Researcher: Which surface does this nanobody cover on TFB5, a subunit of the general transcription and DNA repair factor IIH from Pleosporales?
Target: MVKAVKATLIKCDASIKAMLVDIDSKNGNEYIIEELDEEHLLVKDTKVNELKSRLNQMMKERLKEPESSDSE
Starting nanobody: QVQLVESGGGLVQPGGSLRLSCAASGSDDPIVLMGWYRQAPGEQRESVASMYDDGATYYADSVKGRFTISRDNAKNTVALQMNSLKPEDTAVYYCHAIHRFMGIEFSYWGQGTQVTVSS

In silico complex, binder last:
């Protein structure tokens, strides 16, 4: 018996997709069901808001970090 | 989660009219695009009509002049007025919505409502 998981289709450019994949991998792969192509993925419907929250948090942390990385 | 609730389908005679309605709930963000797709048995799902939040519209050639899409952005509802219905309009009609968050488009679908045009 195949258990259906309700999914939300997401379209975004490749750089944003890479960030979402990174977030997913760092959170136990609980958000992404399947990567369909370069600009599309399926996310668990029940996890959409949580994924948005993770992305928003990531962007806030990037904005508050100064240019403290001086190894370059 | 965005939920789409459709209504208004049914059985109608050729030349008749139906009005489909769809309400989106569960999102604080504006819905950028709302519209309708349809799928007849054994065929691919096709776009019927769409409307952006700025009022821009799209209609499939097969429905131009007969169907009119409208939106209430404050209530996140979309309606499709279908006039001069033909047997070839028989299909399951799906409400479709896109919202954007930080450059990401999230696509949502309703459960579908049956429209049958038969004498």
């Amino acid at each position: 018996m195949v258990k259906a998981v309700k999914a939300t289709l997401i379209k975004c450019d490749a750089s944003i997709k890479a960030m979402l994949v990174d977030i997913d991998s760092k959170n136990g792969n609980e958000y992404i069901i399947e990567e369909l192509d370069e600009e599309h993925l399926l996310v668990k419907d029940t996890k959409v808001n949580e994924l948005k929250s993770r992305l928003n948090q990531m962007m806030k942390e990037r904005l508050k970090e100064p240019e403290s990385s001086d190894s370059e | 989660q965005v939920q789409l609730v459709e209504s208004g389908g049914g059985l109608v005679q050729p030349g008749g009219s139906l009005r489909l309605s769809c309400a989106a709930s569960g999102s604080d963000d504006p819905i950028v695009l709302m519209g309708w797709y349809r799928q007849a048995p054994g065929e691919q799902r096709e776009s019927v009509a769409s409307m952006y939040d700025d009022g821009a519209t799209y209609y499939a050639d097969s429905v131009k002049g007969r169907f009119t899409i409208s939106r209430d952005n404050a209530k996140n509802t979309v309606a499709l007025q279908m006039n001069s219905l033909k047997p070839e309009d028989t299909a399951v009609y799906y409400c479709h919505a896109i919202h954007r968050f930080m450059g990401i488009e999230f696509s949502y679908w309703g459960q579908g409502t049956q429209v049958t045009v038969s004498s």

Modeller: It covers a strand, T8 to K11, and neighbouring helices carrying I16, L20, V48, K52, L55, N56 and M59. The nanobody's CDR3 loop runs along the strand and rests against the helices, while its CDR1 residue D29 forms a salt bridge with target K52. Numbering is sequential along each chain. All structures and outcomes here are computed, not measured.

Researcher: True or false: swapping the nanobody's F to L at position 101 would beat the starting baseline.

Modeller: False, they are predicted to tie, so F101 stays. Both side chains pack against target K52, suggesting that this contact needs no aromatic ring.

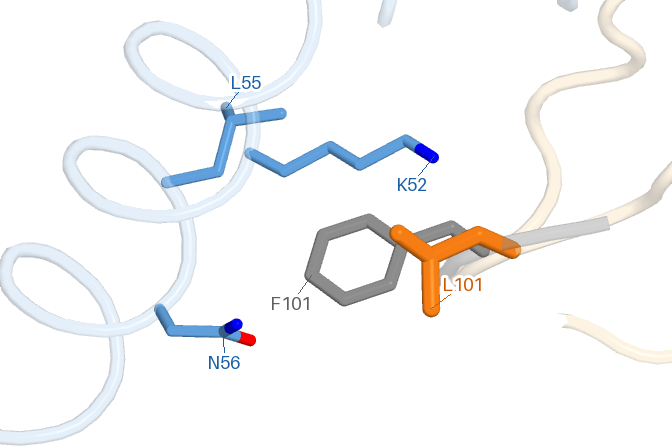
F to L at 101 beside K52, L55 and N56, with the old side chain gray, the new orange and target residues blue. Each close-up shows one of several predicted models, with close polar atoms joined by dashes; the text goes by what most predictions agree on, which may be fewer bonds.

Researcher: Is predicted binding worse or better with S to G at position 107?

Modeller: Better, and this becomes the baseline. Glycine loses serine's packing on target L9 but keeps the backbone hydrogen bond to it. That packing seems dispensable, though the contacts don't explain the gain.

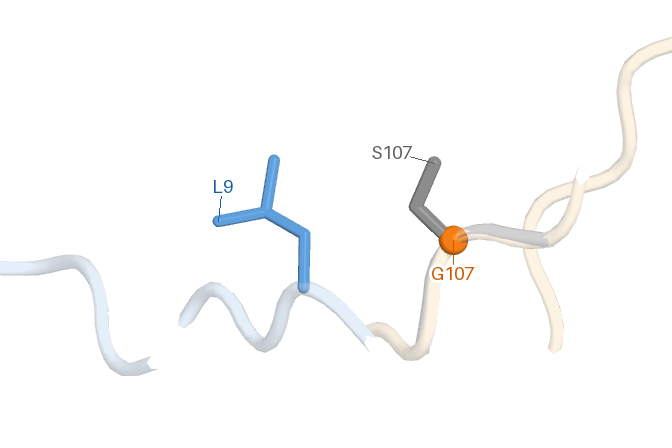
S to G at 107 beside target L9.

Researcher: Is the variant with F to N at position 106 worse than the baseline?

Modeller: Yes, far worse in the prediction, with no reliable pose. F106 lies against target T8, I10, V48 and K52. Small, polar asparagine is probably a poor cover for this largely greasy patch.

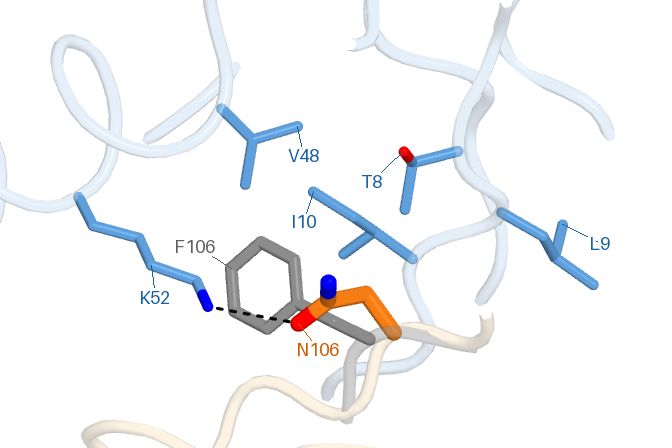
F to N at 106 near target T8, L9, I10, V48 and K52.

Researcher: Do S to R at position 27, D to E at 29 and F to L at 101 disrupt association?

Modeller: Yes, predicted association weakens. E29 and L101 still engage target K52, but R27 loses serine's glancing contact with it. Elsewhere, contacts with target K11 and K52 appear, while CDR3 loses packing on T8, C12 and N56. Since L101 alone ties, the CDR1 swaps are the likelier cause.

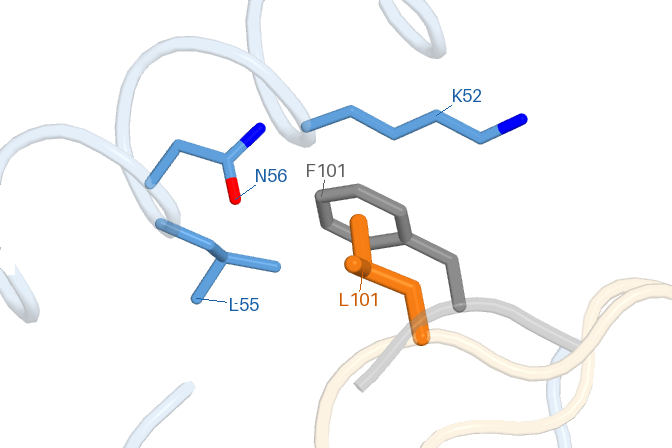
F to L at 101 near target K52, L55 and N56.

Researcher: True or false: D to I at position 29 would outperform the baseline.

Modeller: False, it is predicted to fall far short, and the nanobody cannot be placed with confidence. Isoleucine has no charge to pair with target K52, which suggests the salt bridge is an anchor.

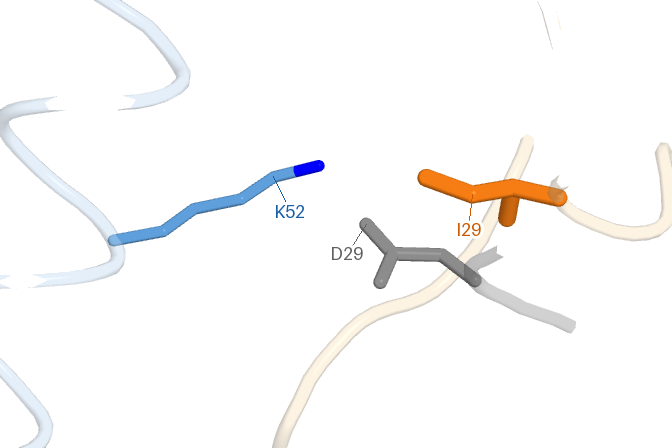
D to I at 29 beside target K52.

Researcher: Is binding worse or better with G to N at position 103, I to V at 104 and E to T at 105?

Modeller: Much worse, as modelled, and the pose is uncertain. In the baseline, G103 skims target K11, C12 and I16, I104 packs on I10, C12, I16 and L20, and E105 pairs its backbone with K11. The three swaps' effects can't be separated.

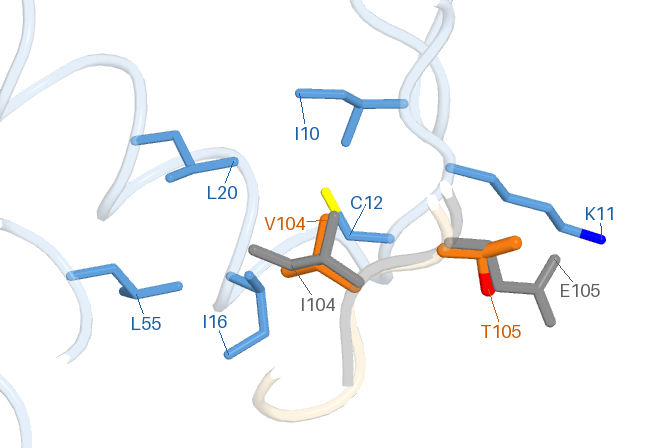
I to V at 104 and E to T at 105 near target I10, K11, C12, I16 and L20.

Researcher: Is the variant with D to Q at position 29, F to Y at 101 and G to V at 107 worse?

Modeller: Yes, it is predicted to bind less well. Y101 still packs on target K52, and V107 adds packing on L9 to the backbone bond. Neutral Q29 loses the salt bridge, a plausible cost even though the nanobody's H99 gains a hydrogen bond to K52.

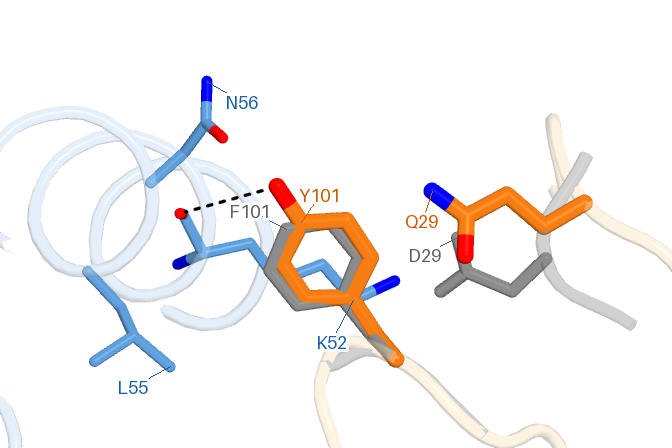
F to Y at 101 and D to Q at 29 near target K52, L55 and N56.

Researcher: Do G to I at position 103, E to L at 105 and Y to I at 108 disrupt association?

Modeller: Yes, severely in the prediction, leaving no trustworthy pose. The backbone bond to target K11 and Y108's packing on target T8 can no longer be confirmed. Isoleucine may crowd the space glycine occupies, but that swap isn't isolated.

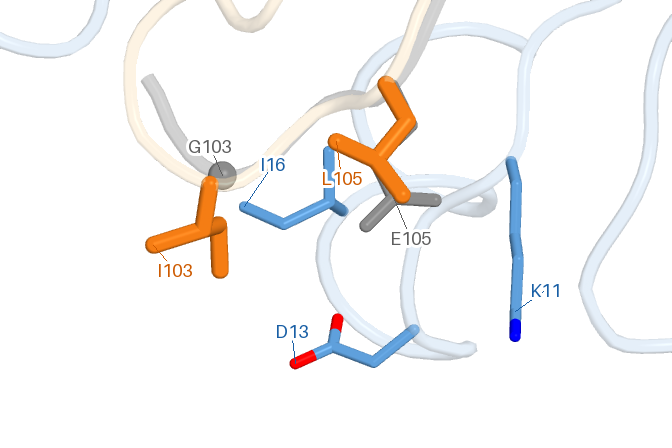
E to L at 105 and G to I at 103 near target K11, D13 and I16.

Researcher: True or false: M to L at position 102, I to V at 104 and F to I at 106 would outperform the baseline.

Modeller: True, predicted binding improves, and all three carry forward. On the target, L102 keeps L55 and N56 but drops M59, V104 keeps I10 and C12 but drops I16 and L20, and I106 keeps I10, V48 and K52 but drops T8. The nanobody's Y108 also leaves T8, while its F101 gains target N56. Compact aliphatic side chains may fit better together, despite touching less.

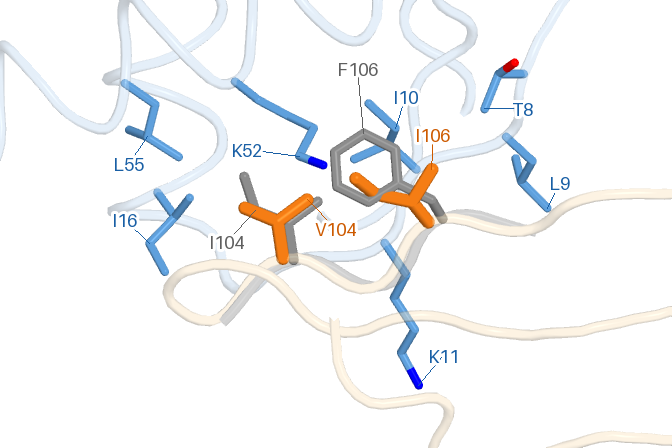
I to V at 104 and F to I at 106 near target T8, I10, I16, K52 and L55.

Researcher: Is binding worse or better with V to I at position 104, E to D at 105 and G to S at 107?

Modeller: Better in the prediction, making this the baseline. Isoleucine's extra carbon reaches target L55, while D105 and S107 keep the backbone bonds to target K11 and L9. The added packing may help, but no swap earns the credit alone.

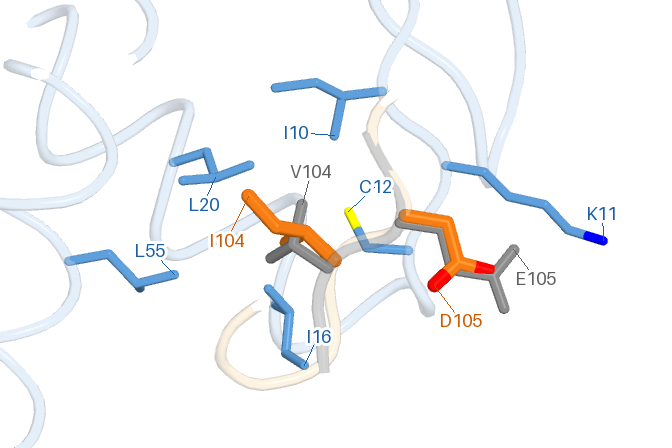
V to I at 104 and E to D at 105 near target I10, K11, C12 and L55.

Researcher: Is the variant with V to E at position 32, G to R at 103 and I to F at 106 worse?

Modeller: Yes, predicted binding is far weaker. Position 32 makes no steady contact either way. R103 gains a salt bridge with target D13, F106 regains target T8, and packing on target L9, I16 and L20 returns. These added contacts don't explain the loss.

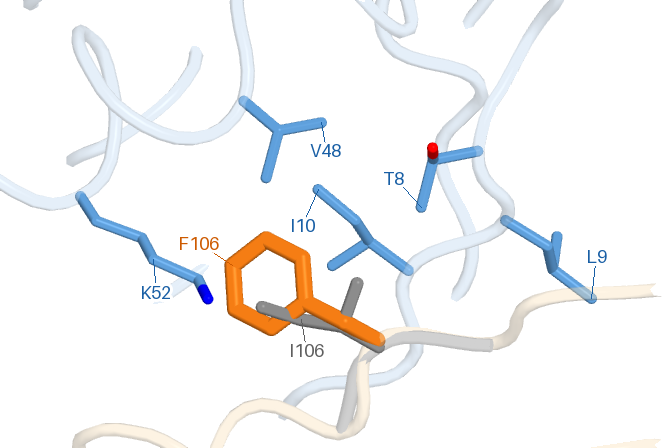
I to F at 106 near target T8, L9, I10, V48 and K52.

Researcher: Do I to Y at position 104, D to F at 105 and S to F at 107 disrupt association?

Modeller: Yes, heavily, as modelled, and no dependable pose emerges. Three rings may be too bulky for a stretch that packs on target I10, C12 and L55 and pairs with the strand.

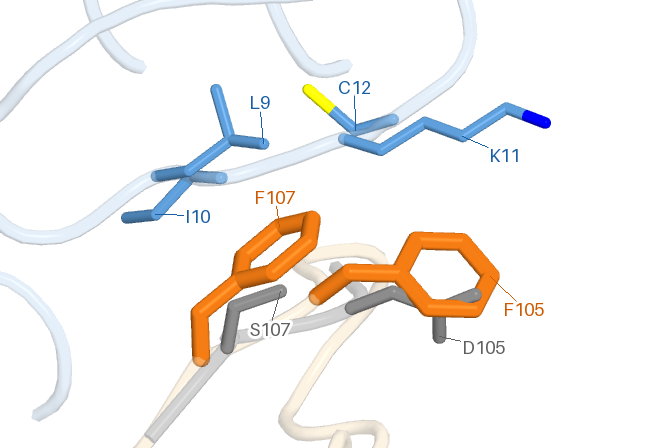
D to F at 105 and S to F at 107, overlaid on the earlier pose, near target L9 to C12.

Researcher: True or false: D to S at position 28, H to F at 99 and I to F at 106 would outperform the baseline.

Modeller: False, it is predicted to do far worse. Positions 28 and 99 lack steady contacts before and after, while packing on target T8, L9, I16 and L20 again returns. Both variants restoring F106 suffer, hinting that isoleucine fits better, though each carries other swaps.

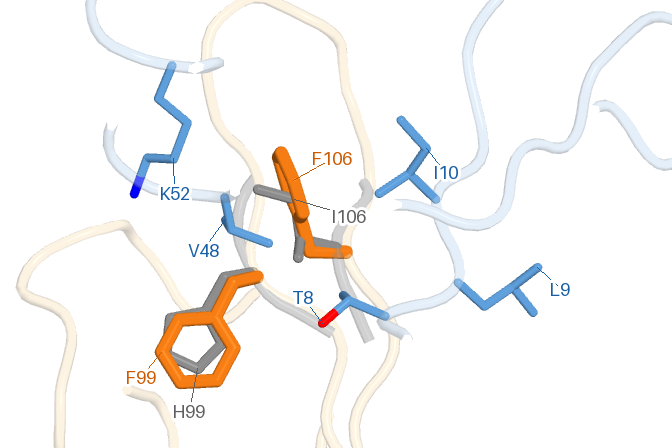
I to F at 106 and H to F at 99, with target T8, L9, I10, V48 and K52.

Researcher: Is binding worse or better with D to S at position 29, L to F at 102 and I to K at 104?

Modeller: Far worse by prediction, with no credible pose. Serine cannot form the salt bridge to target K52, phenylalanine adds bulk by L55, and lysine brings charge to the greasy site around I10. Any of these could be responsible.

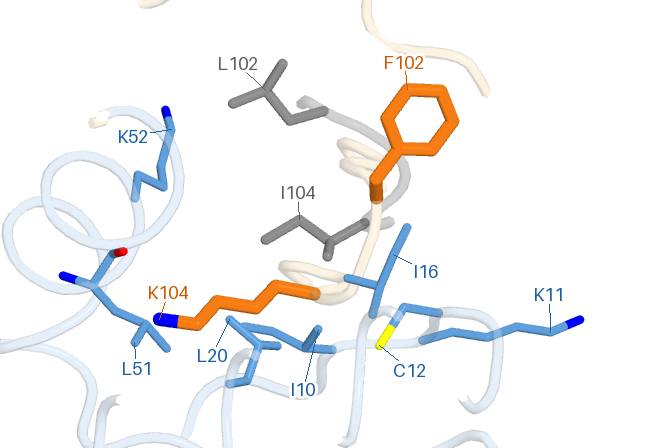
L to F at 102 and I to K at 104, overlaid on the earlier pose, near target I10, C12, I16 and K52.

Researcher: Is the variant with L to F at position 102, I to W at 106 and Y to E at 108 worse?

Modeller: Yes, much worse in the model, which finds no convincing placement. Y108 only grazes target V48, so I suspect the rings replacing L102 and I106 crowd the target's helix.

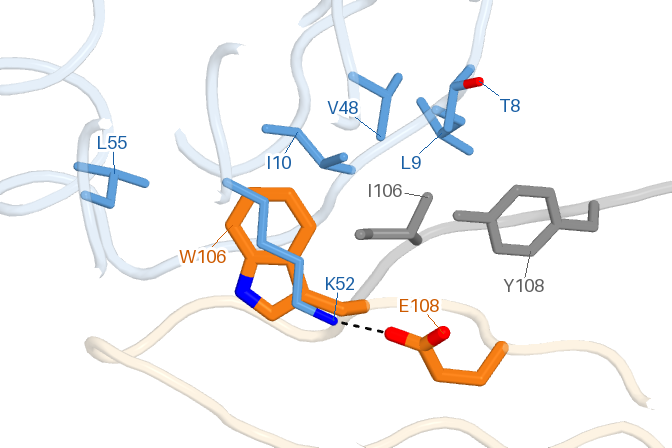
I to W at 106 and Y to E at 108 near target T8, I10, V48 and K52.

Researcher: Do F to Q at position 101, L to Y at 102 and D to A at 105 disrupt association?

Modeller: Yes, predicted association drops sharply and the pose is unresolved. Alanine could still pair its backbone with target K11, so more polar side chains against target K52 and L55 may be the trouble.

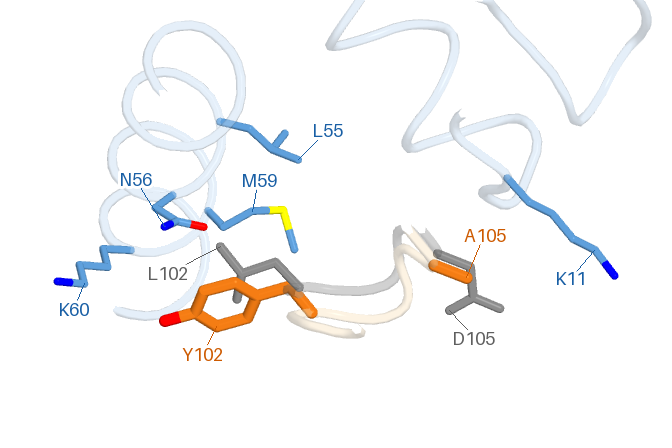
D to A at 105 and L to Y at 102 near target K11, L55, N56 and M59.

Researcher: True or false: S to E at position 107 would outperform the baseline.

Modeller: False, the prediction is about level, so serine stays. Glutamate keeps the backbone bond to target L9 and adds packing there, without evident benefit.

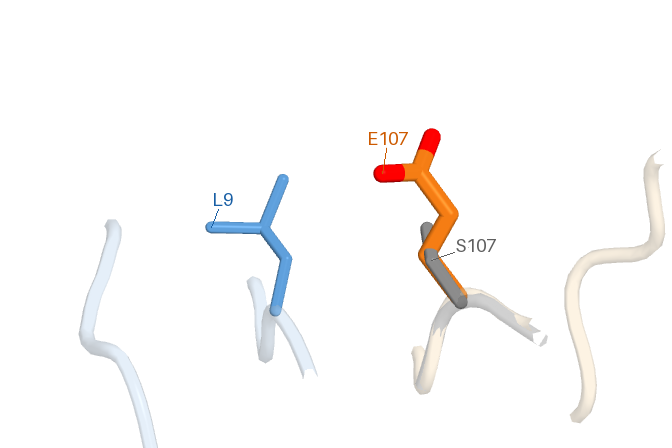
S to E at 107 beside target L9.

Researcher: Which design is best overall?

Modeller: The one with M to L at position 102, E to D at 105 and F to I at 106. It has a confident modelled interface and is predicted to bind far better than the start.
Final nanobody: QVQLVESGGGLVQPGGSLRLSCAASGSDDPIVLMGWYRQAPGEQRESVASMYDDGATYYADSVKGRFTISRDNAKNTVALQMNSLKPEDTAVYYCHAIHRFLGIDISYWGQGTQVTVSS

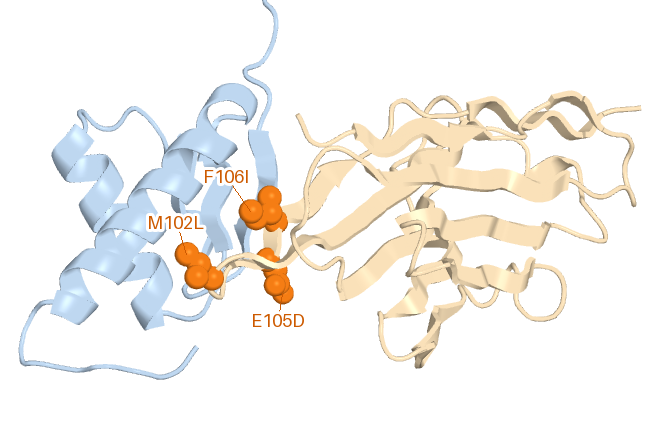
The final complex, with the target pale blue, the nanobody pale orange and changed side chains as orange spheres.

Researcher: What does this target want from a binder?

Modeller: The predictions favor aspartate at 29 and a hydrophobic side chain at 101, both against target K52. They favor aliphatic L102, I104 and I106 over the patch around target I10, V48 and L55, with backbone bonds from binder positions 105 and 107 to target K11 and L9. Position 107 tolerates glycine, serine or glutamate.

They argue against losing the charge at 29 or putting a small polar residue at 106. Less certainly, since the swaps come in groups, they disfavor replacing G103, aromatic rings at 102, 104 or 106, and charge at 104. Extra contacts alone don't promise better predicted binding.